# Designing a nanobody against plasmid maintenance system killer protein

The target is a bacterial plasmid maintenance system killer protein: MSDNWIVKYHFSNKKLEQLYTTGSNKKYRLDKNIIQDFIWLVDVIDAAKDIHDFWNQPALNFKKLEGLKKRYSFRINRKYRLEVDIDWENEEQTIGIVGIDEISKHYQ

The starting nanobody, numbered sequentially rather than by an antibody scheme, is: QLQLVESGGGLVQAGGSMRLSCAASGSIVLYIMGWHRQAPGKQRELVAAIGNKRTIYDDSVKGRFTISRDNTKNTVYLQMNSLKVEDTAVYYCARQNLPGGDYEYWGQGTQVTVSS

Here is the predicted structure of the unmutated complex.
């Protein structure tokens, strides 16, 4: 059972899907290195076995966004974060489906 | 603390092949791993990097070098083919924090010398 559970993902934002698959999209006029960091972050999400993989990586700065249901973010760099929705499959919130939704600027 | 230990370096004739290994004392699964090199009198430069699904190569090594990883052994490899004298350097394994992060952990290096 546990060895078959993987954090899964999809793109709820087609423009981010294009950015990931092609390396460019007109909405996201970001430096090449930031786009590369986004792409590799999606690969990290794809590789995770459960949410502890995210919490245990300080560089990811994985956070639940206060006041929003099921909304989380990861750090891309000092200016940008990746926002996702997570549909949890278990009560412990360790296995779920990550919907990749938006690149946003840091809140603070 | 994470330790990275490189091995496999040595002397090889131009045109030859060599495989470098980097053993990590902890998990590399969610990290970008990289091989860097430093030739005498030059700055350290990226040779290749590998995430979970992707690789990046310096233009000078494309088609000749292949980076790979075995997450179950916490090991990264660099297969170097068609070696040139200009590939002579100390090769360092490194782990990069994600995303856009600094390299926080470096190995001690292994010498690769390519003779003509």
């Amino acid at each position: 059972m546990s060895d078959n559970w993987i954090v899964k993902y999809h793109f709820s934002n087609k423009k981010l899907e294009q950015l990931y698959t092609t390396g460019s999209n007109k909405k996201y006029r970001l430096d090449k290195n930031i786009i590369q960091d986004f792409i590799w972050l999606v690969d990290v999400i794809d590789a995770a076995k459960d949410i502890h993989d995210f919490w245990n990586q300080p560089a990811l700065n994985f956070k639940k966004l206060e006041g929003l249901k099921k909304r989380y973010s990861f750090r891309i760099n000092r200016k940008y974060r990746l926002e996702v929705d997570i549909d949890w499959e278990n009560e412990e919130q360790t296995i779920g489906i990550v919907g990749i939704d938006e690149i946003s600027k840091h809140y603070q | 603390q994470l330790q990275l230990v490189e091995s496999g370096g040595g002397l090889v004739q131009a045109g030859g092949s060599m495989r470098l290994s980097c053993a990590a004392s902890g998990s590399i699964v969610l990290y970008i791993m990289g091989w860097h090199r430093q030739a005498p009198g030059k700055q350290r430069e990226l040779v290749a990097a590998i995430g979970n699904k992707r690789t990046i190569y310096d233009d000078s090594v494309k088609g000749r070098f292949t980076i790979s990883r075995d997450n179950t052994k916490n090991t990264v490899y660099l297969q170097m083919n068609s070696l040139k004298v200009e590939d002579t350097a100390v090769y360092y394994c490194a782990r990069q924090n994600l995303p856009g992060g600094d390299y926080e952990y470096w190995g001690q290096g292994t010498q690769v010398t390519v003779s003509s």

All structures here are predicted, and every binding outcome is computed from them rather than measured.

## The binder's loops around target D37, W40 and D43

With G51P, in CDR2, the binder is predicted to bind worse than the starting design. Binder G51 only grazes target W40, and the mutant cannot be placed reliably on the target. Proline restricts the backbone far more than glycine does, so it may distort the loop.

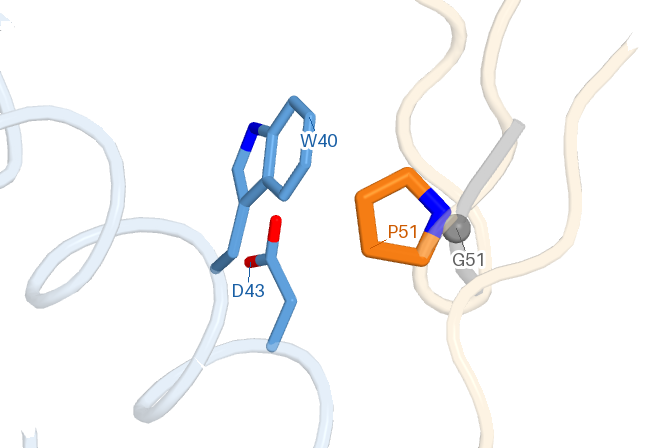
G51P near target W40 and D43, with the old side chain gray, the new one orange and target residues blue. The close-ups each come from a single predicted structure, whose polar contacts are dashed; the discussion ignores those that don't recur across predictions.

For the R54D mutant, also in CDR2, the computed strength of binding shrinks. Binder R54 forms a salt bridge with target D43, hydrogen-bonds to Y20 and lies against I39 and W40. The mutant's pose is uncertain, but a short, negative side chain would plausibly be repelled by D43.

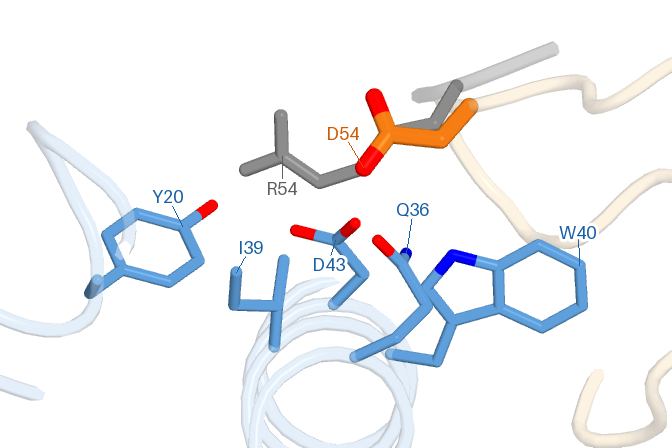
R54D with target Y20, Q36, I39, W40 and D43.

Our model estimates that P99N, in CDR3, diminishes binding. Binder P99 rests against target D37, whereas asparagine yields no dependable complex. The proline ring may supply both a compact packing surface and a useful loop shape.

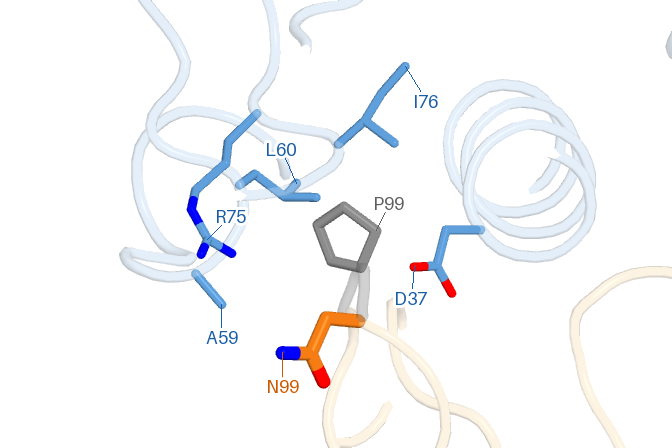
P99N with target D37, A59, L60, R75 and I76.

The predicted effect of I32F on affinity is detrimental. Binder I32, in CDR1, packs against target W40. The larger phenylalanine may not fit beside that ring, though the mutant's placement is too uncertain to show a clash.

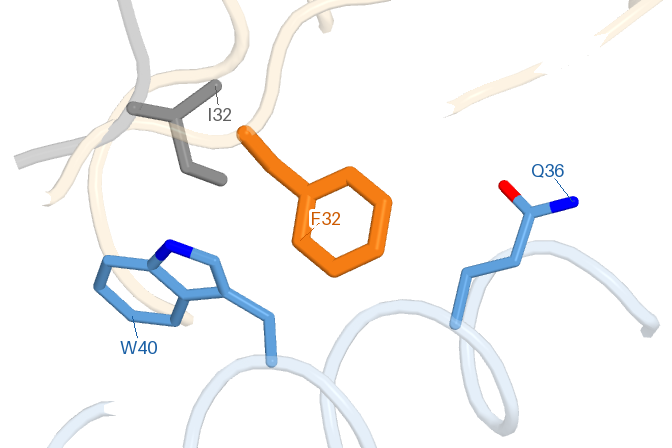
I32F with target Q36 and W40.

For the R54Q mutant, we'd expect stronger binding than the starting design's. Glutamine gives up the salt bridge but keeps a hydrogen bond to target Y20, and its backbone now bonds to target D43. Nearby, binder N52 gains hydrogen bonds to target D43 and D46, while binder K53 and I56 lose some packing. The new bonds may outweigh those losses, and R54Q is carried forward.

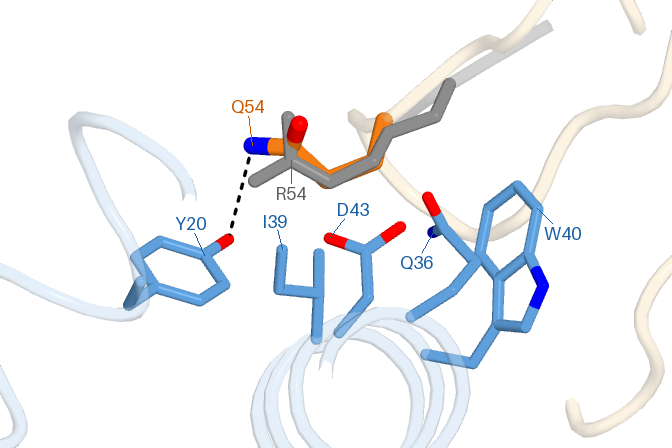
R54Q with target Y20, Q36, I39, W40 and D43.

## CDR1 and target Q57

As for Y31L, the modelled binder ends up binding far worse than the best design so far. Binder Y31 both packs against target Q57 and hydrogen-bonds to it. Leucine's side chain cannot make such a bond, which may be why no convincing pose emerges.

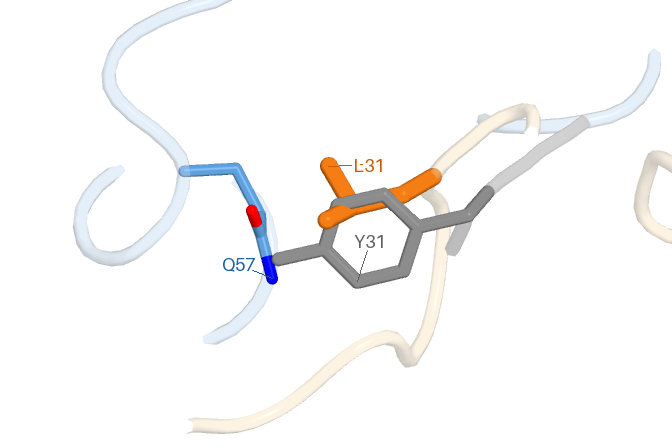
Y31L with target Q57.

## CDR2 along the target helix from Q36 to A47

For the Q54I mutant, the predicted strength of binding persists. Isoleucine still touches target W40 and D43 but loses the contact with I39 and the hydrogen bonds to Y20 and D43. Those bonds seem dispensable in this design. With no clear gain, Q54 stays.

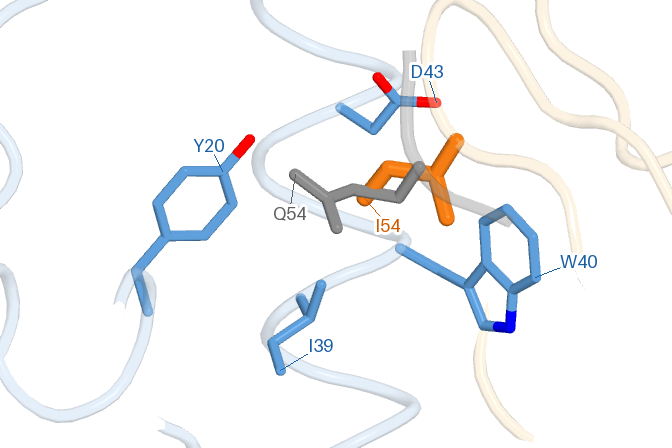
Q54I with target Y20, I39, W40 and D43.

Our model estimates that I56L boosts binding greatly. Binder I56 touches only target W40, while leucine reaches Q36 as well. Binder Q54 also moves its hydrogen bond with target Y20 onto that residue's backbone, and binder L30 loses contact with target V44. Leucine branches farther from the backbone than isoleucine, which may suit this helix surface better. I56L joins R54Q in the best design so far.

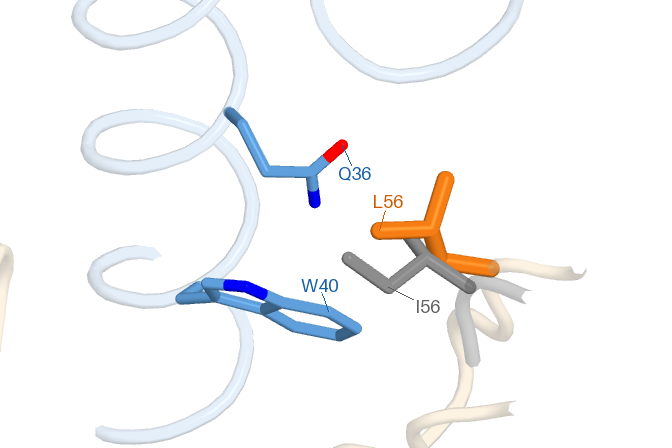
I56L with target Q36 and W40.

The computed effect of N52H on affinity is strongly detrimental. Binder N52 hydrogen-bonds to target D46 through its side chain and to D43 through its backbone. Histidine keeps the backbone bond but merely presses against D46, suggesting that its bulkier ring cannot line up to bond there.

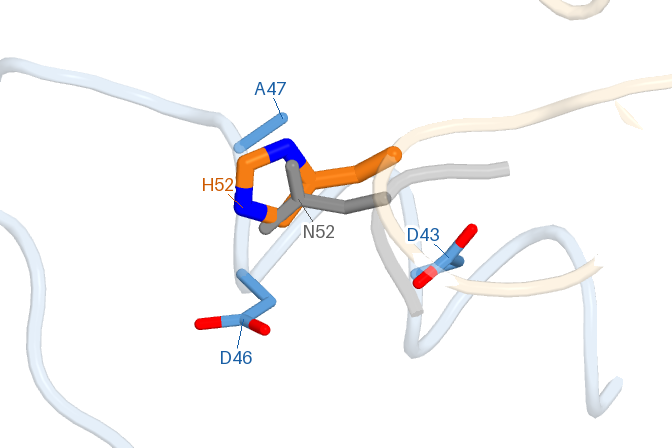
N52H with target D43, D46 and A47.

For the N52D mutant, we'd expect much weaker binding than in the best design so far. Aspartate is about the size of asparagine but replaces a hydrogen-bond donor with a negative charge beside target D43 and D46. Repulsion is a likely cause, although there is no trustworthy pose to inspect.

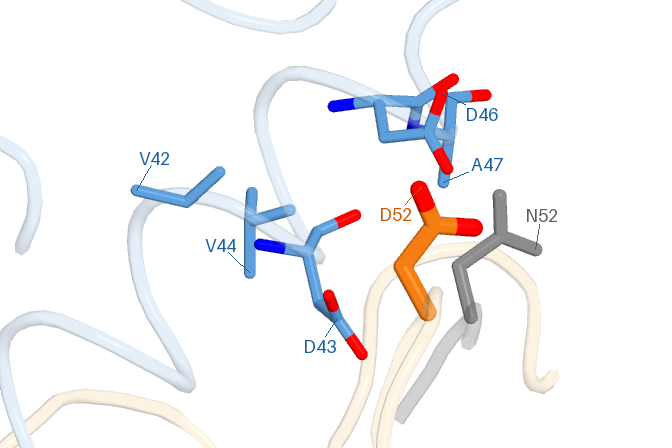
N52D laid onto the earlier design's pose, with target V42, D43, V44, D46 and A47.

## Around the helix: target L60, Y20 and Q57

With P99K, the binder is predicted to bind far worse. In the best design so far, binder P99 sits against target L41 and L60. Lysine loses this nonpolar packing and only brushes target R75 and I76. As with asparagine, losing the ring may be the main cost.

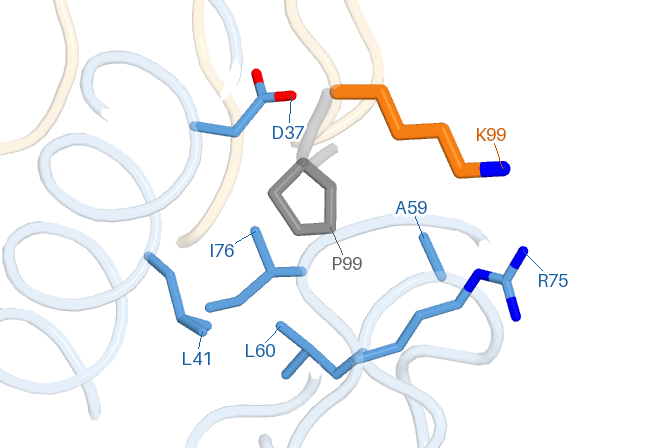
P99K with target D37, L41, A59, L60, R75 and I76.

For the Q54L mutant, modelled binding strength shrinks sharply. Leucine keeps the backbone bond to target D43 and picks up W40, but loses both packing and hydrogen bonding with Y20. Binder L56 also slips off target Q36. Isoleucine was tolerated without a Y20 bond before I56L, so side-chain shape or the changed neighbor may matter more than polarity alone.

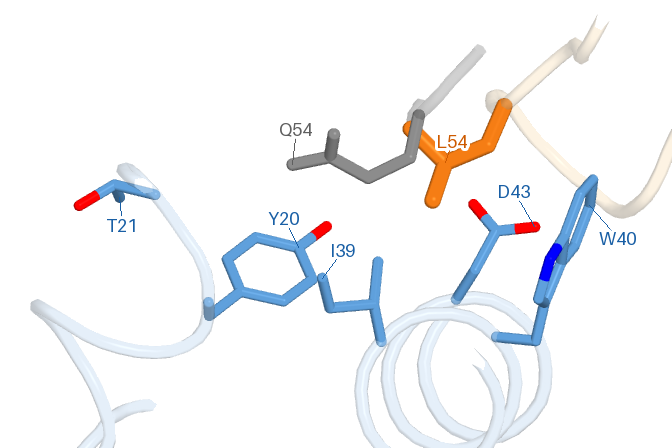
Q54L with target Y20, T21, I39, W40 and D43.

Our model estimates that Y31Q greatly diminishes binding. Binder Y31 hydrogen-bonds to target Q57, and although glutamine could do so in principle, the mutant finds no reliable placement. Taken with Y31L, this suggests that the site needs tyrosine's combination of a rigid ring and a polar tip.

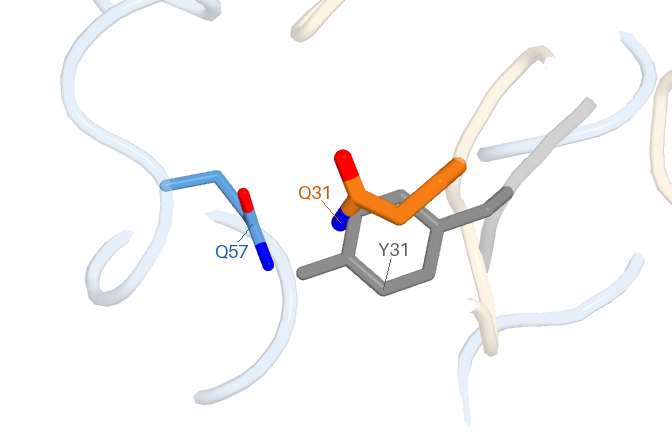
Y31Q with target Q57.

## The helix face from target D37 to D46

No effect on affinity is expected from Q96H, in CDR3. Both glutamine and histidine make only glancing contact with target W40. Binder G100 loses its backbone bond to target D37 at no evident cost, and Q96 is retained.

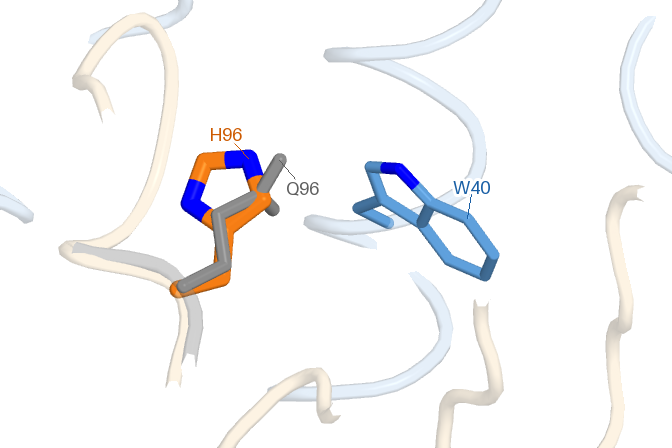
Q96H with target W40.

For the N52S mutant, we'd expect stronger binding than in the best design so far. Serine gives up contact with target A47, preserves the hydrogen bonds to D43 and D46, and adds one to the backbone of D43. A small, neutral hydroxyl appears to fit this acidic patch better than asparagine, histidine or aspartate. N52S is carried forward with R54Q/I56L.

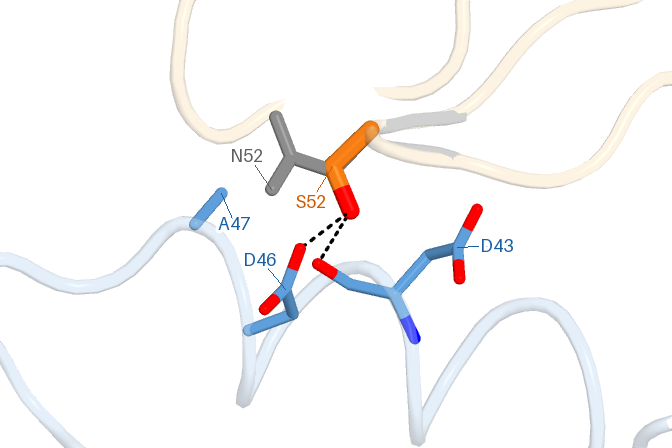
N52S with target D43, D46 and A47.

As for G100Y, in CDR3, the modelled binder ends up binding far worse. Tyrosine keeps glycine's backbone bond to target D37 and adds packing against N33, Q36 and D37, but the whole binder shifts. CDR3 gains further contacts, while binder L30 leaves target A47 and A48 and binder Y31 loses its bond to target Q57. The added bulk seems to help one loop at a greater cost to another.

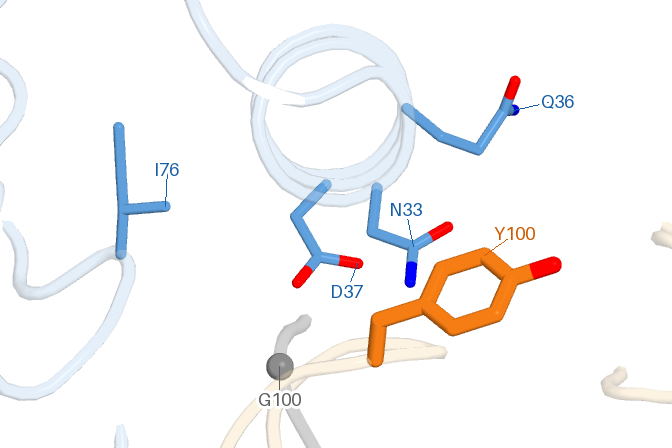
G100Y with target N33, Q36, D37 and I76.

## CDR2 beside target Y20 and T21

For the Q54K mutant, predicted binding strength holds about steady. Lysine reproduces glutamine's contacts with target Y20, I39 and D43 and adds a hydrogen bond to the backbone of T21. The extra bond brings no clear benefit, so Q54 stays.

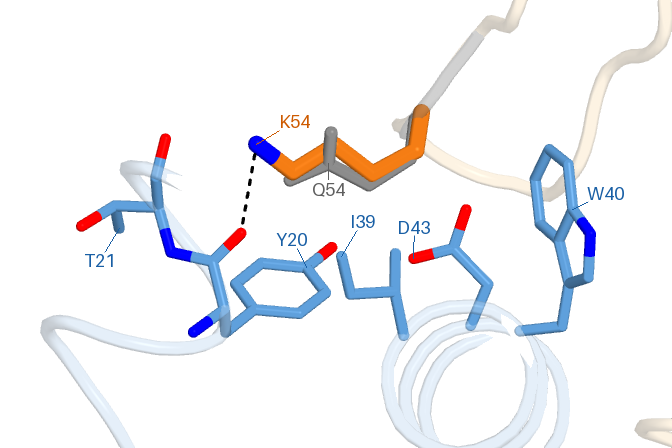
Q54K with target Y20, T21, I39, W40 and D43.

Our model estimates that Q54R, which restores the starting residue, diminishes binding greatly. Arginine makes the same kinds of contact as glutamine with target Y20, I39 and D43, so the contacts do not explain the drop. Nor does positive charge alone, since lysine is tolerated.

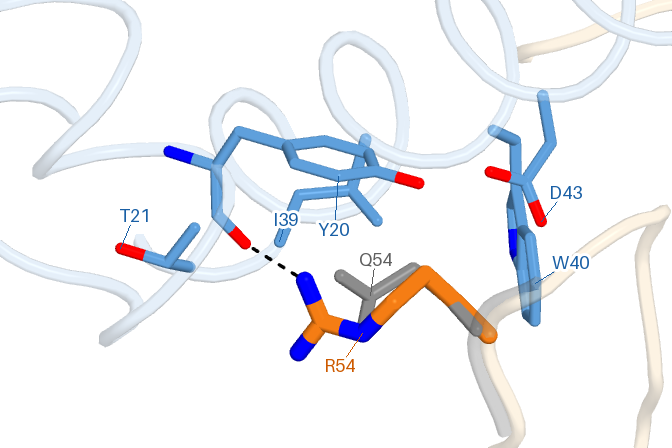
Q54R with target Y20, T21, I39, W40 and D43.

## The interface as a whole

The best design overall is N52S/R54Q/I56L, which has a confidently modelled interface and is predicted to bind far better than the start.

Its sequence is: QLQLVESGGGLVQAGGSMRLSCAASGSIVLYIMGWHRQAPGKQRELVAAIGSKQTLYDDSVKGRFTISRDNTKNTVYLQMNSLKVEDTAVYYCARQNLPGGDYEYWGQGTQVTVSS

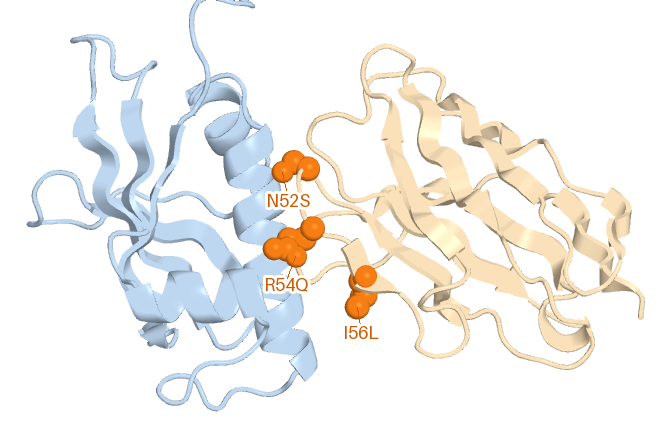
The final complex, with the target pale blue, the binder pale orange and the N52S/R54Q/I56L side chains as orange spheres.

The predictions favor a binder whose CDR2 fits closely along the target helix carrying W40, D43 and D46. Binder position 52 does best with a small, neutral hydrogen-bond donor, next to the salt bridge from binder K53 to target D46. At position 54, glutamine or lysine can reach the backbone of target Y20. At position 56, leucine spans target Q36 and W40, joining binder I32, A49 and P99 in a nonpolar cluster around the tryptophan.

In the other loops, the predictions favor tyrosine at binder position 31 to reach target Q57, and proline and glycine at 99 and 100, probably for their compact shapes. They disfavor aspartate at 52 or 54 near the target's acidic residues, proline at 51, and bulky rings at 32, 52 or 100. Leucine and arginine at 54 also fare poorly even though their close relatives are tolerated, so similar side chains should not be assumed interchangeable there.